Target, an SMI1/KNR4 family protein from Pseudomonadota: MEGGRDGQFWCKGARNAAQTPRFHHRKPGMTKPYLYDASILPKDFTLPKSYVELALSQNQPDLSPWELLFLDVPRSSSYYGAMLQRYPDKPLVPFAIANDESGLFNDGYVVLACFDGNDKSGNPTIYYHDYGSDQHVHWSDRYCIPNFDEWLRVEGEESARYKASRAEDDSI

Starting nanobody, numbered sequentially along the chain: EVQLVESGGGLVQAGESLRLSCAASGSNSRRLMMGWYRQPPGKQREGVAAIYLFGWTEYAESVKGRFAISKANAKNTVYLQMNSLRPEDTAVYYCKVTTFAGSYWGQGTQVTVSS

Backbone model:
């Protein structure tokens, strides 16, 4: 019975790393990145090395409509608190938010991209929380991305499509 | 809620091709992943192919090189092109769609490959 579910059928599958997201130069005077206090992160959880390196980098990706939360301390803390309350047995650690008022992305509903706080590997699986839904689906049936590097590649490609759609829509 | 309707199944001879379609309706949420699973007679359901929102694909080893998954976002439809069919591909094929809101399954379409 329990062996018959597999909502994460492709979650751990290998992926080709053929593409990288576009990058832009970090704006001068930006706030020091927030990487969470280790004391509030899940026990033995480690942020991915590539995420930390990105947070400290001069080169920042343009992942519109996604915004990386390490530049927004109040939102990081607030959404982390919300995820701990919502999913007490599977703490999600938010790292990006999409809040696309144009409606082209996720019909305009807010969505969080989060690290699985129960994944202690140092390269955690990524899940999403969609504020536009009840999300009653069992974790085995939830969509996920294997790690942060793959999230960057996948969302960079989708961001390019989003930006193309915005340019076409705005020209009307 | 998302509703899924599969079509394109049927009876074919080994070596022939079929194209399955899965039309999605009833949701405004963007799809994160669309995929095909199959249940062979007397066996557990197994994954066949997946296409993610952002364009990359994955395949079960047994179908790699023979099957191709694709999607038409404007029609909210995912396709499975099945070439060089074998008797062991005989199964009920199910569409699965994952959105930020959750995962949804189709009713299934029978594919029978005779030798």
């Amino acid at each position: 019975m329990e062996g018959g579910r597999d909502g994460q059928f492709w979650c751990k599958g290998a992926r080709n790393a053929a593409q990288t997201p576009r990058f832009h130069h970090r704006k001068p005077g930006m706030t020091k990145p927030y990487l969470y206090d280790a004391s509030i992160l899940p026990k033995d959880f480690t942020l991915p090395k590539s995420y930390v390196e990105l947070a400290l980098s001069q080169n920042q990706p343009d992942l519109s409509p996604w915004e990386l939360l390490f530049l927004d301390v109040p939102r990081s803390s607030s959404y982390y608190g919300a995820m701990l309350q919502r999913y007490p047995d599977k703490p999600l650690v938010p790292f990006a938010i999409a809040n696309d008022e144009s409606g082209l992305f996720n019909d305009g509903y807010v969505v969080l991209a989060c690290f699985d706080g129960n994944d202690k590997s140092g390269n955690p699986t990524i899940y999403y929380h969609d504020y536009g839904s009840d999300q009653h689906v069992h974790w085995s049936d939830r969509y996920c991305i294997p790690n942060f590097d793959e999230w960057l590649r996948v969302e960079g490609e989708e961001s390019a499509r989003y930006k193309a759609s915005r340019a076409e829509d705005d020209s009307i | 809620e998302v509703q899924l309707v599969e079509s394109g199944g049927g009876l074919v001879q080994a070596g022939e091709s079929l194209r399955l379609s899965c039309a999605a309706s009833g949701s405004n949420s963007r799809r994160l992943m669309m995929g095909w699973y199959r249940q062979p007679p007397g066996k557990q359901r197994e994954g066949v192919a997946a296409i993610y929102l952002f364009g990359w694909t994955e395949y079960a080893e047994s179908v790699k090189g023979r099957f191709a998954i694709s999607k038409a976002n404007a029609k909210n439809t995912v396709y499975l092109q099945m070439n060089s069919l074998r008797p062991e591909d005989t199964a009920v094929y199910y569409c699965k769609v994952t959105t930020f809101a959750g995962s949804y399954w189709g009713q299934g379409t029978q594919v029978t490959v005779s030798s």

The nanobody's CDR2 lies against a target helix carrying Val154, Glu158 and Arg161. CDR1 and CDR3 meet the target's loop residues Asn106 and Tyr143, and CDR3 also reaches its strand residues Val111, Tyr128 and Asp130. All structures and binding effects here are model predictions, so experiments could disagree.

## Met33Ile

Binder Met33, in CDR1, rests on target Tyr143. Introduced into this binder, Met33Ile is predicted to be neutral and is not kept. Isoleucine holds Tyr143 and adds target Trp10, but binder Tyr52 loses Trp10, so the changes may cancel.

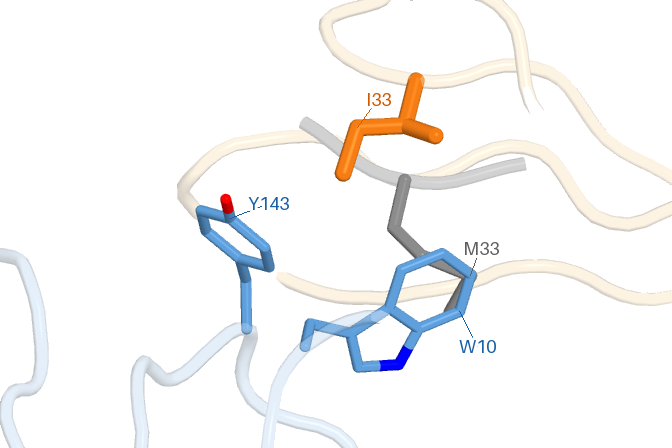
Met33Ile near target Trp10 and Tyr143, with the old side chain gray, the new one orange and target residues blue. The close-ups each come from a single predicted structure, whose polar contacts are dashed; a bond that most other predictions lack is treated as absent in the text.

## Leu32Ile, Phe100Trp, Gly102Lys

Binder Leu32 touches target Tyr143, Phe100 sits among target Phe105, Asn106, Val111, Tyr128 and Asp130, and Gly102 grazes target Val137. On this prediction, the substitutions would make binding much stronger, and this becomes the best design so far.

The pose shifts. Ile32 keeps Tyr143, Lys102 brushes target Asp141, and Trp100 hydrogen-bonds to Asn106 and, through its backbone, to target Gln135. Tryptophan's larger ring and NH donor plausibly suit this partly polar patch, but the credit belongs to the set.

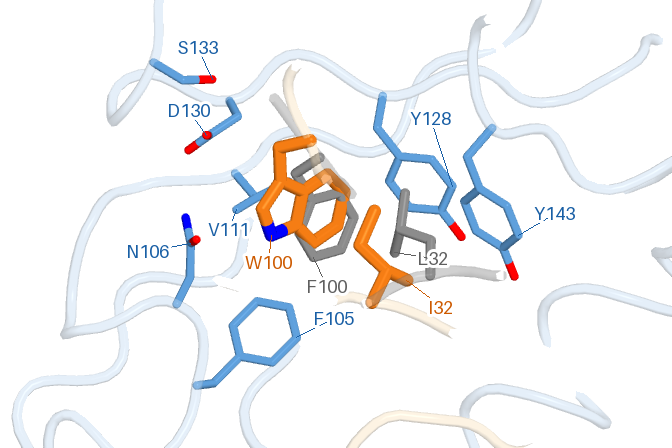
Phe100Trp and Leu32Ile with target Phe105, Asn106, Tyr128 and Tyr143.

## Ile32Leu, Trp56Arg, Trp100Phe

This candidate reverts binder positions 32 and 100 and replaces Trp56, which covers target Val154, Glu157, Glu158 and Arg161. In the modelled complex, it binds far less favorably than the best design so far. Phe100 lacks tryptophan's hydrogen bonds, while Arg56 pairs with Glu157 but approaches the like charge of target Arg153. Either could contribute.

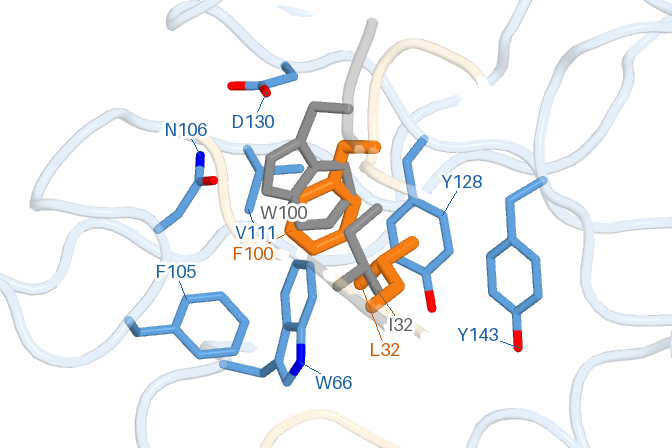
Trp100Phe and Ile32Leu with target Trp66, Asn106, Tyr128 and Tyr143.

## Tyr52Thr

Binder Tyr52, in CDR2, lies against target Val154 and Glu158. Taken alone, Tyr52Thr is predicted to bind far less tightly. No reliable pose emerges, and threonine may be too short to replace the ring against the helix.

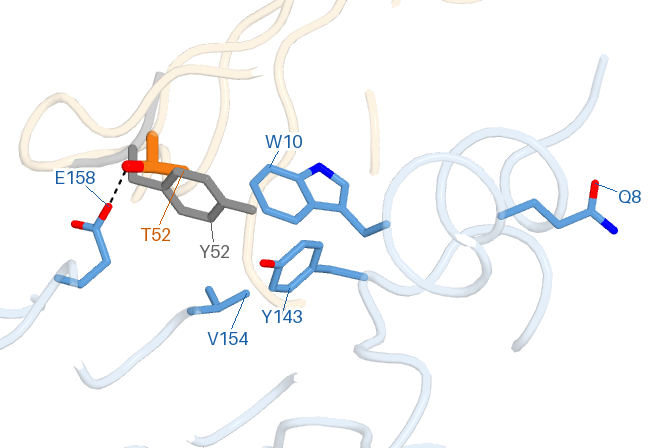
Tyr52Thr near target Tyr143, Val154 and Glu158.

## Trp56Arg

Binder Trp56, on the target helix, now changes by itself. Placed in the best design so far, Trp56Arg leaves predicted binding about where it was, so tryptophan stays. Arginine still lies along the helix, and its salt bridge to target Glu157 may offset repulsion from target Arg153. This suggests the earlier triple suffered mainly from reverting position 32, 100 or both.

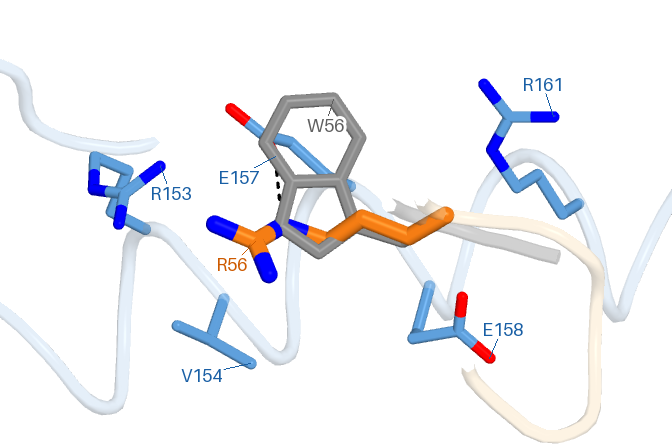
Trp56Arg with target Arg153, Glu157 and Glu158.

## Phe54Tyr, Gly55Asp, Thr98Ile

Binder Phe54 nestles among target Leu104, Phe105, Glu158, Arg161 and Tyr162. The binder's Gly55 backbone bonds to Glu158, and its Thr98 touches target Tyr143. These substitutions leave a much weaker predicted binder, with no dependable pose. Aspartate beside Glu158 could be repelled, though no single cause is isolated.

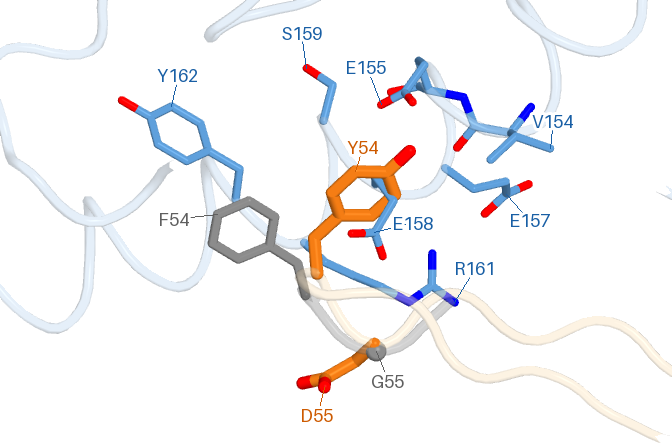
Phe54Tyr and Gly55Asp laid onto the earlier pose, near target Glu158, Arg161 and Tyr162.

## Glu58Tyr

Binder Glu58, in CDR2, touches target Phe9 and forms a salt bridge with target Arg153. Introducing Glu58Tyr is a large predicted setback. Its placement is uncertain, but a neutral ring cannot preserve the charge pair, which likely matters.

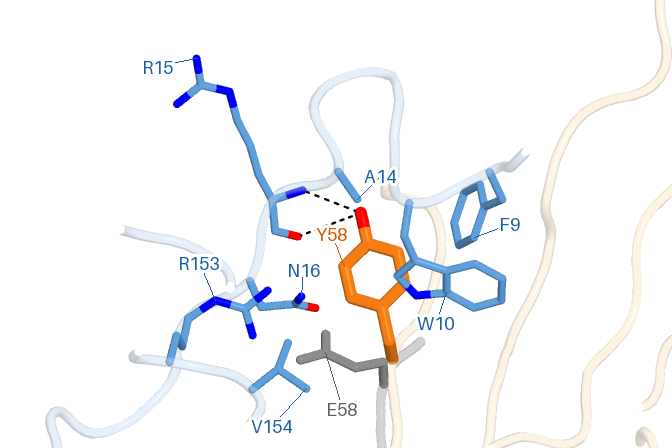
Glu58Tyr near target Phe9, Trp10 and Arg153.

## Ser103Arg

Binder Ser103, in CDR3, only skims target Asp141. On this prediction, Ser103Arg would make binding much weaker. Yet arginine gains a salt bridge to target Asp6 and hydrogen bonds to the target backbone at Ser140, Asp141 and Arg142. Binder Arg30 loses its bond to target Asn106, but the contacts do not explain so large a drop.

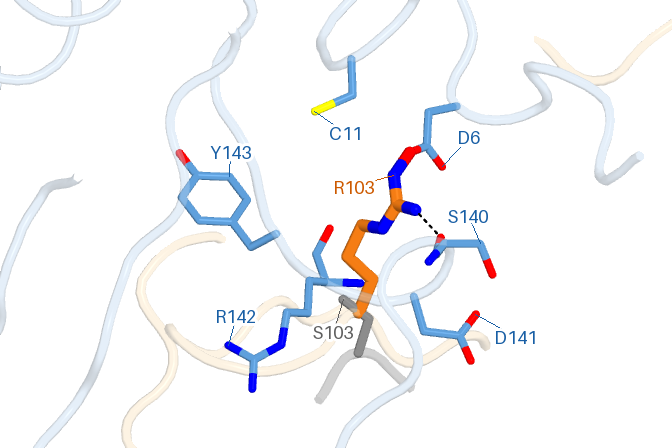
Ser103Arg with target Asp6, Asp141, Arg142 and Tyr143.

## Tyr52Ser

Serine replaces binder Tyr52, whose ring covers target Val154 and Glu158. In the computed complex, this candidate binds far less favorably. Ser52 hydrogen-bonds to Glu158 but abandons Val154, while the binder's Gly55 bond to Glu158 and Glu58 bridge to target Arg153 disappear. The ring may help seat the whole loop.

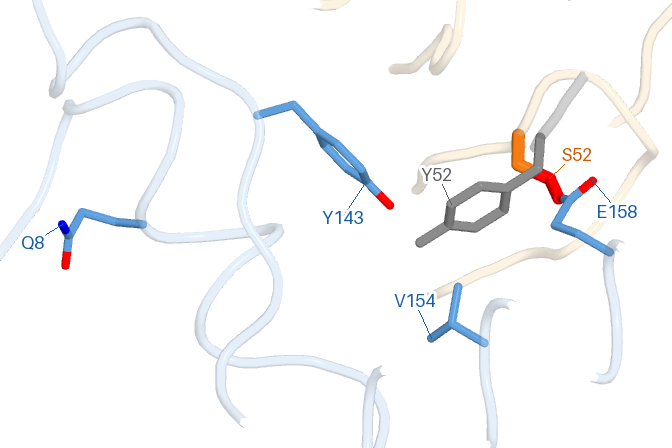
Tyr52Ser near target Val154 and Glu158.

## Arg30Ile, Ile32Tyr, Gly55Met

Binder Arg30, in CDR1, forms salt bridges with target Asp107 and Asp130. Binder Ile32 touches target Tyr143, and Gly55 bonds to target Glu158. Taken together, the substitutions are expected to bind far less tightly, and no convincing pose is found. Lost charge pairing and crowding at positions 32 or 55 are both plausible.

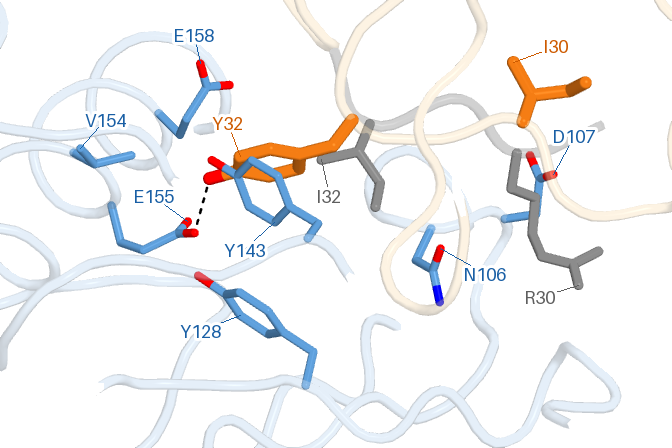
Arg30Ile and Ile32Tyr near target Asn106, Asp107 and Tyr143.

## Thr98Ser

Binder Thr98, in CDR3, sits against target Tyr143. Placed in the best design so far, Thr98Ser shifts predicted binding very favorably and is carried forward.

Serine keeps that contact. Binder Ala101 gains a backbone-to-backbone hydrogen bond with Tyr143, Trp100 reaches target Trp66, and Arg30 trades target Asn106 for the backbone of target Gly103. Removing a methyl group may let CDR3 settle closer.

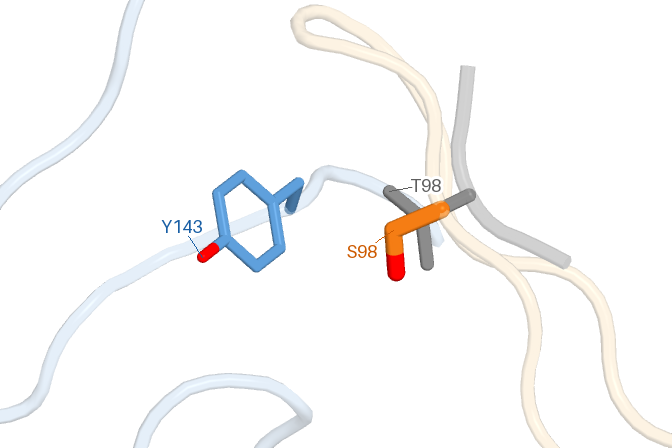
Thr98Ser beside target Tyr143.

## Glu58Asp, Lys102Glu, Ser103Leu

Binder Glu58 pairs with target Arg153, Lys102 touches target Val137 and Asp141, and Ser103 bonds to the Asp141 backbone. This set leaves a much weaker predicted binder. Asp58 hardly reaches Arg153 and Glu102 loses Asp141, while Leu103 keeps the backbone bond. The shorter acid and the reversed charge are both suspects.

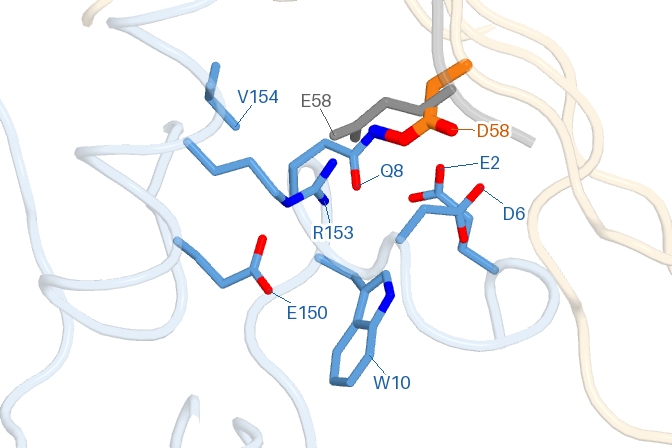
Glu58Asp near target Glu150 and Arg153.

## Met33Val, Tyr52Ser, Phe54Tyr

Binder Met33 touches target Tyr143, while Tyr52 and Phe54 lie against the target helix. Introduced together, these substitutions are a major predicted setback, with no trustworthy pose. Tyr52Ser was already costly alone, so little can be concluded about the other two.

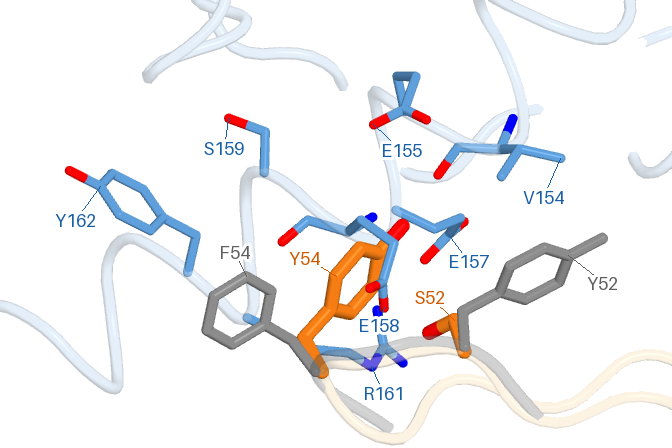
Phe54Tyr and Tyr52Ser laid onto the earlier pose, near target Val154, Glu158 and Tyr162.

## Ser98Arg

Binder Ser98 contacts target Tyr143. On this prediction, Ser98Arg would weaken binding greatly. The complex has no reliable pose, but a long, charged side chain probably lacks room where serine outperforms threonine.

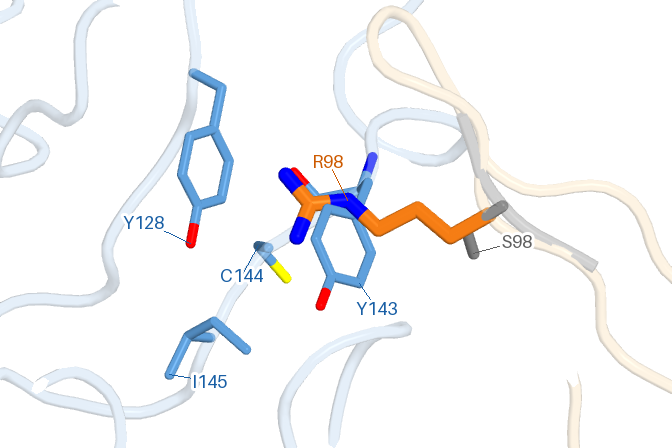
Ser98Arg laid onto the earlier pose, near target Tyr128, Tyr143 and Ile145.

## Arg30Leu, Tyr52Trp, Leu53Phe

Binder Arg30 bonds to target Gly103 and Asp107, Tyr52 covers target Val154 and Glu158, and Leu53 touches target Phe105. In the modelled complex, this candidate binds far less favorably. Trp52 keeps the helix contacts and bonds to target Tyr143, but Leu30 loses both polar links and Phe53 loses Phe105. Those losses may outweigh the gain.

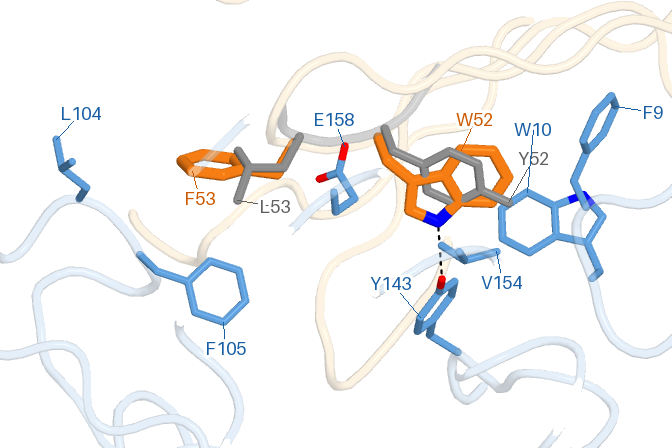
Tyr52Trp and Leu53Phe near target Phe105, Tyr143, Val154 and Glu158.

## Tyr52Ser alongside Ser98

Binder Tyr52, still on target Val154 and Glu158, is now replaced in the Ser98 design. Taken alone, Tyr52Ser is predicted to bind less tightly here too. Serine again bonds to Glu158 while the Val154 contact and binder Gly55's bond vanish, suggesting that a hydroxyl cannot replace the ring.

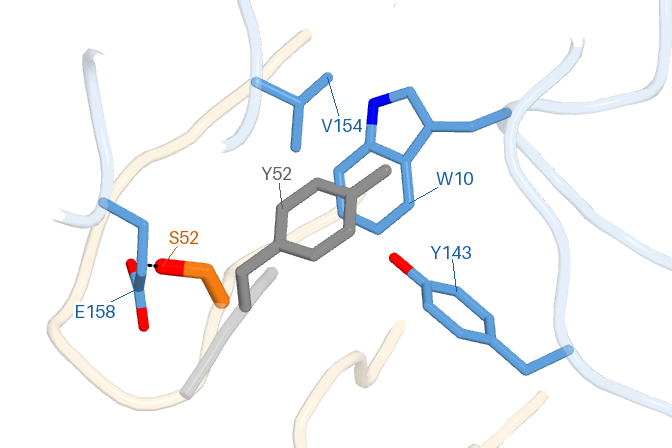
Tyr52Ser with target Trp10, Tyr143, Val154 and Glu158.

## What this target wants

The best design overall carries Leu32Ile, Thr98Ser, Phe100Trp and Gly102Lys. It has a confidently modelled interface and is predicted to bind far better than the start.

Final sequence: EVQLVESGGGLVQAGESLRLSCAASGSNSRRIMMGWYRQPPGKQREGVAAIYLFGWTEYAESVKGRFAISKANAKNTVYLQMNSLRPEDTAVYYCKVSTWAKSYWGQGTQVTVSS

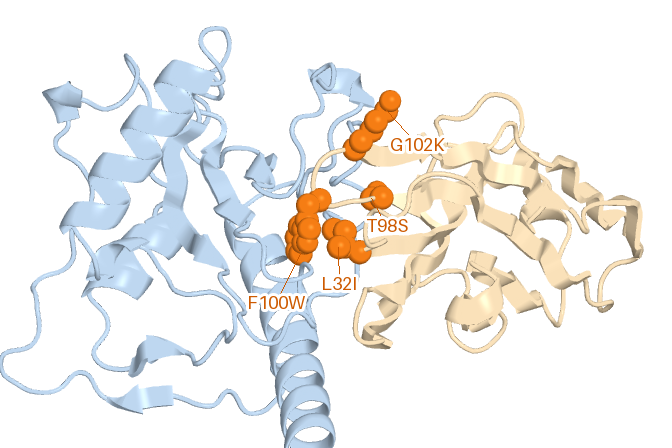
The final complex, with the target pale blue, the binder pale orange and side chains that differ from the start as orange spheres.

Along the target helix, the predictions favor keeping the binder's Tyr52 ring over Val154 and its Glu58 within reach of Arg153. Binder residues 53 to 56 offer backbone hydrogen bonds to target Glu158, with Leu53 and Phe54 against target Phe105. Position 56 accepts tryptophan or arginine.

Against target Tyr143, they favor a small serine at binder position 98 and hydrophobic residues at 32 and 33. Trp100 fills the patch around target Tyr128, and Lys102 lies by target Asp141, though both are supported only as part of a set with Ile32. Binder Arg30 supplies a positive charge for target Asp107, but was never changed alone.

The predictions disfavor small residues at 52, tyrosine at 58 and arginine at 98 or 103, even where, as at 103, the substitution adds contacts.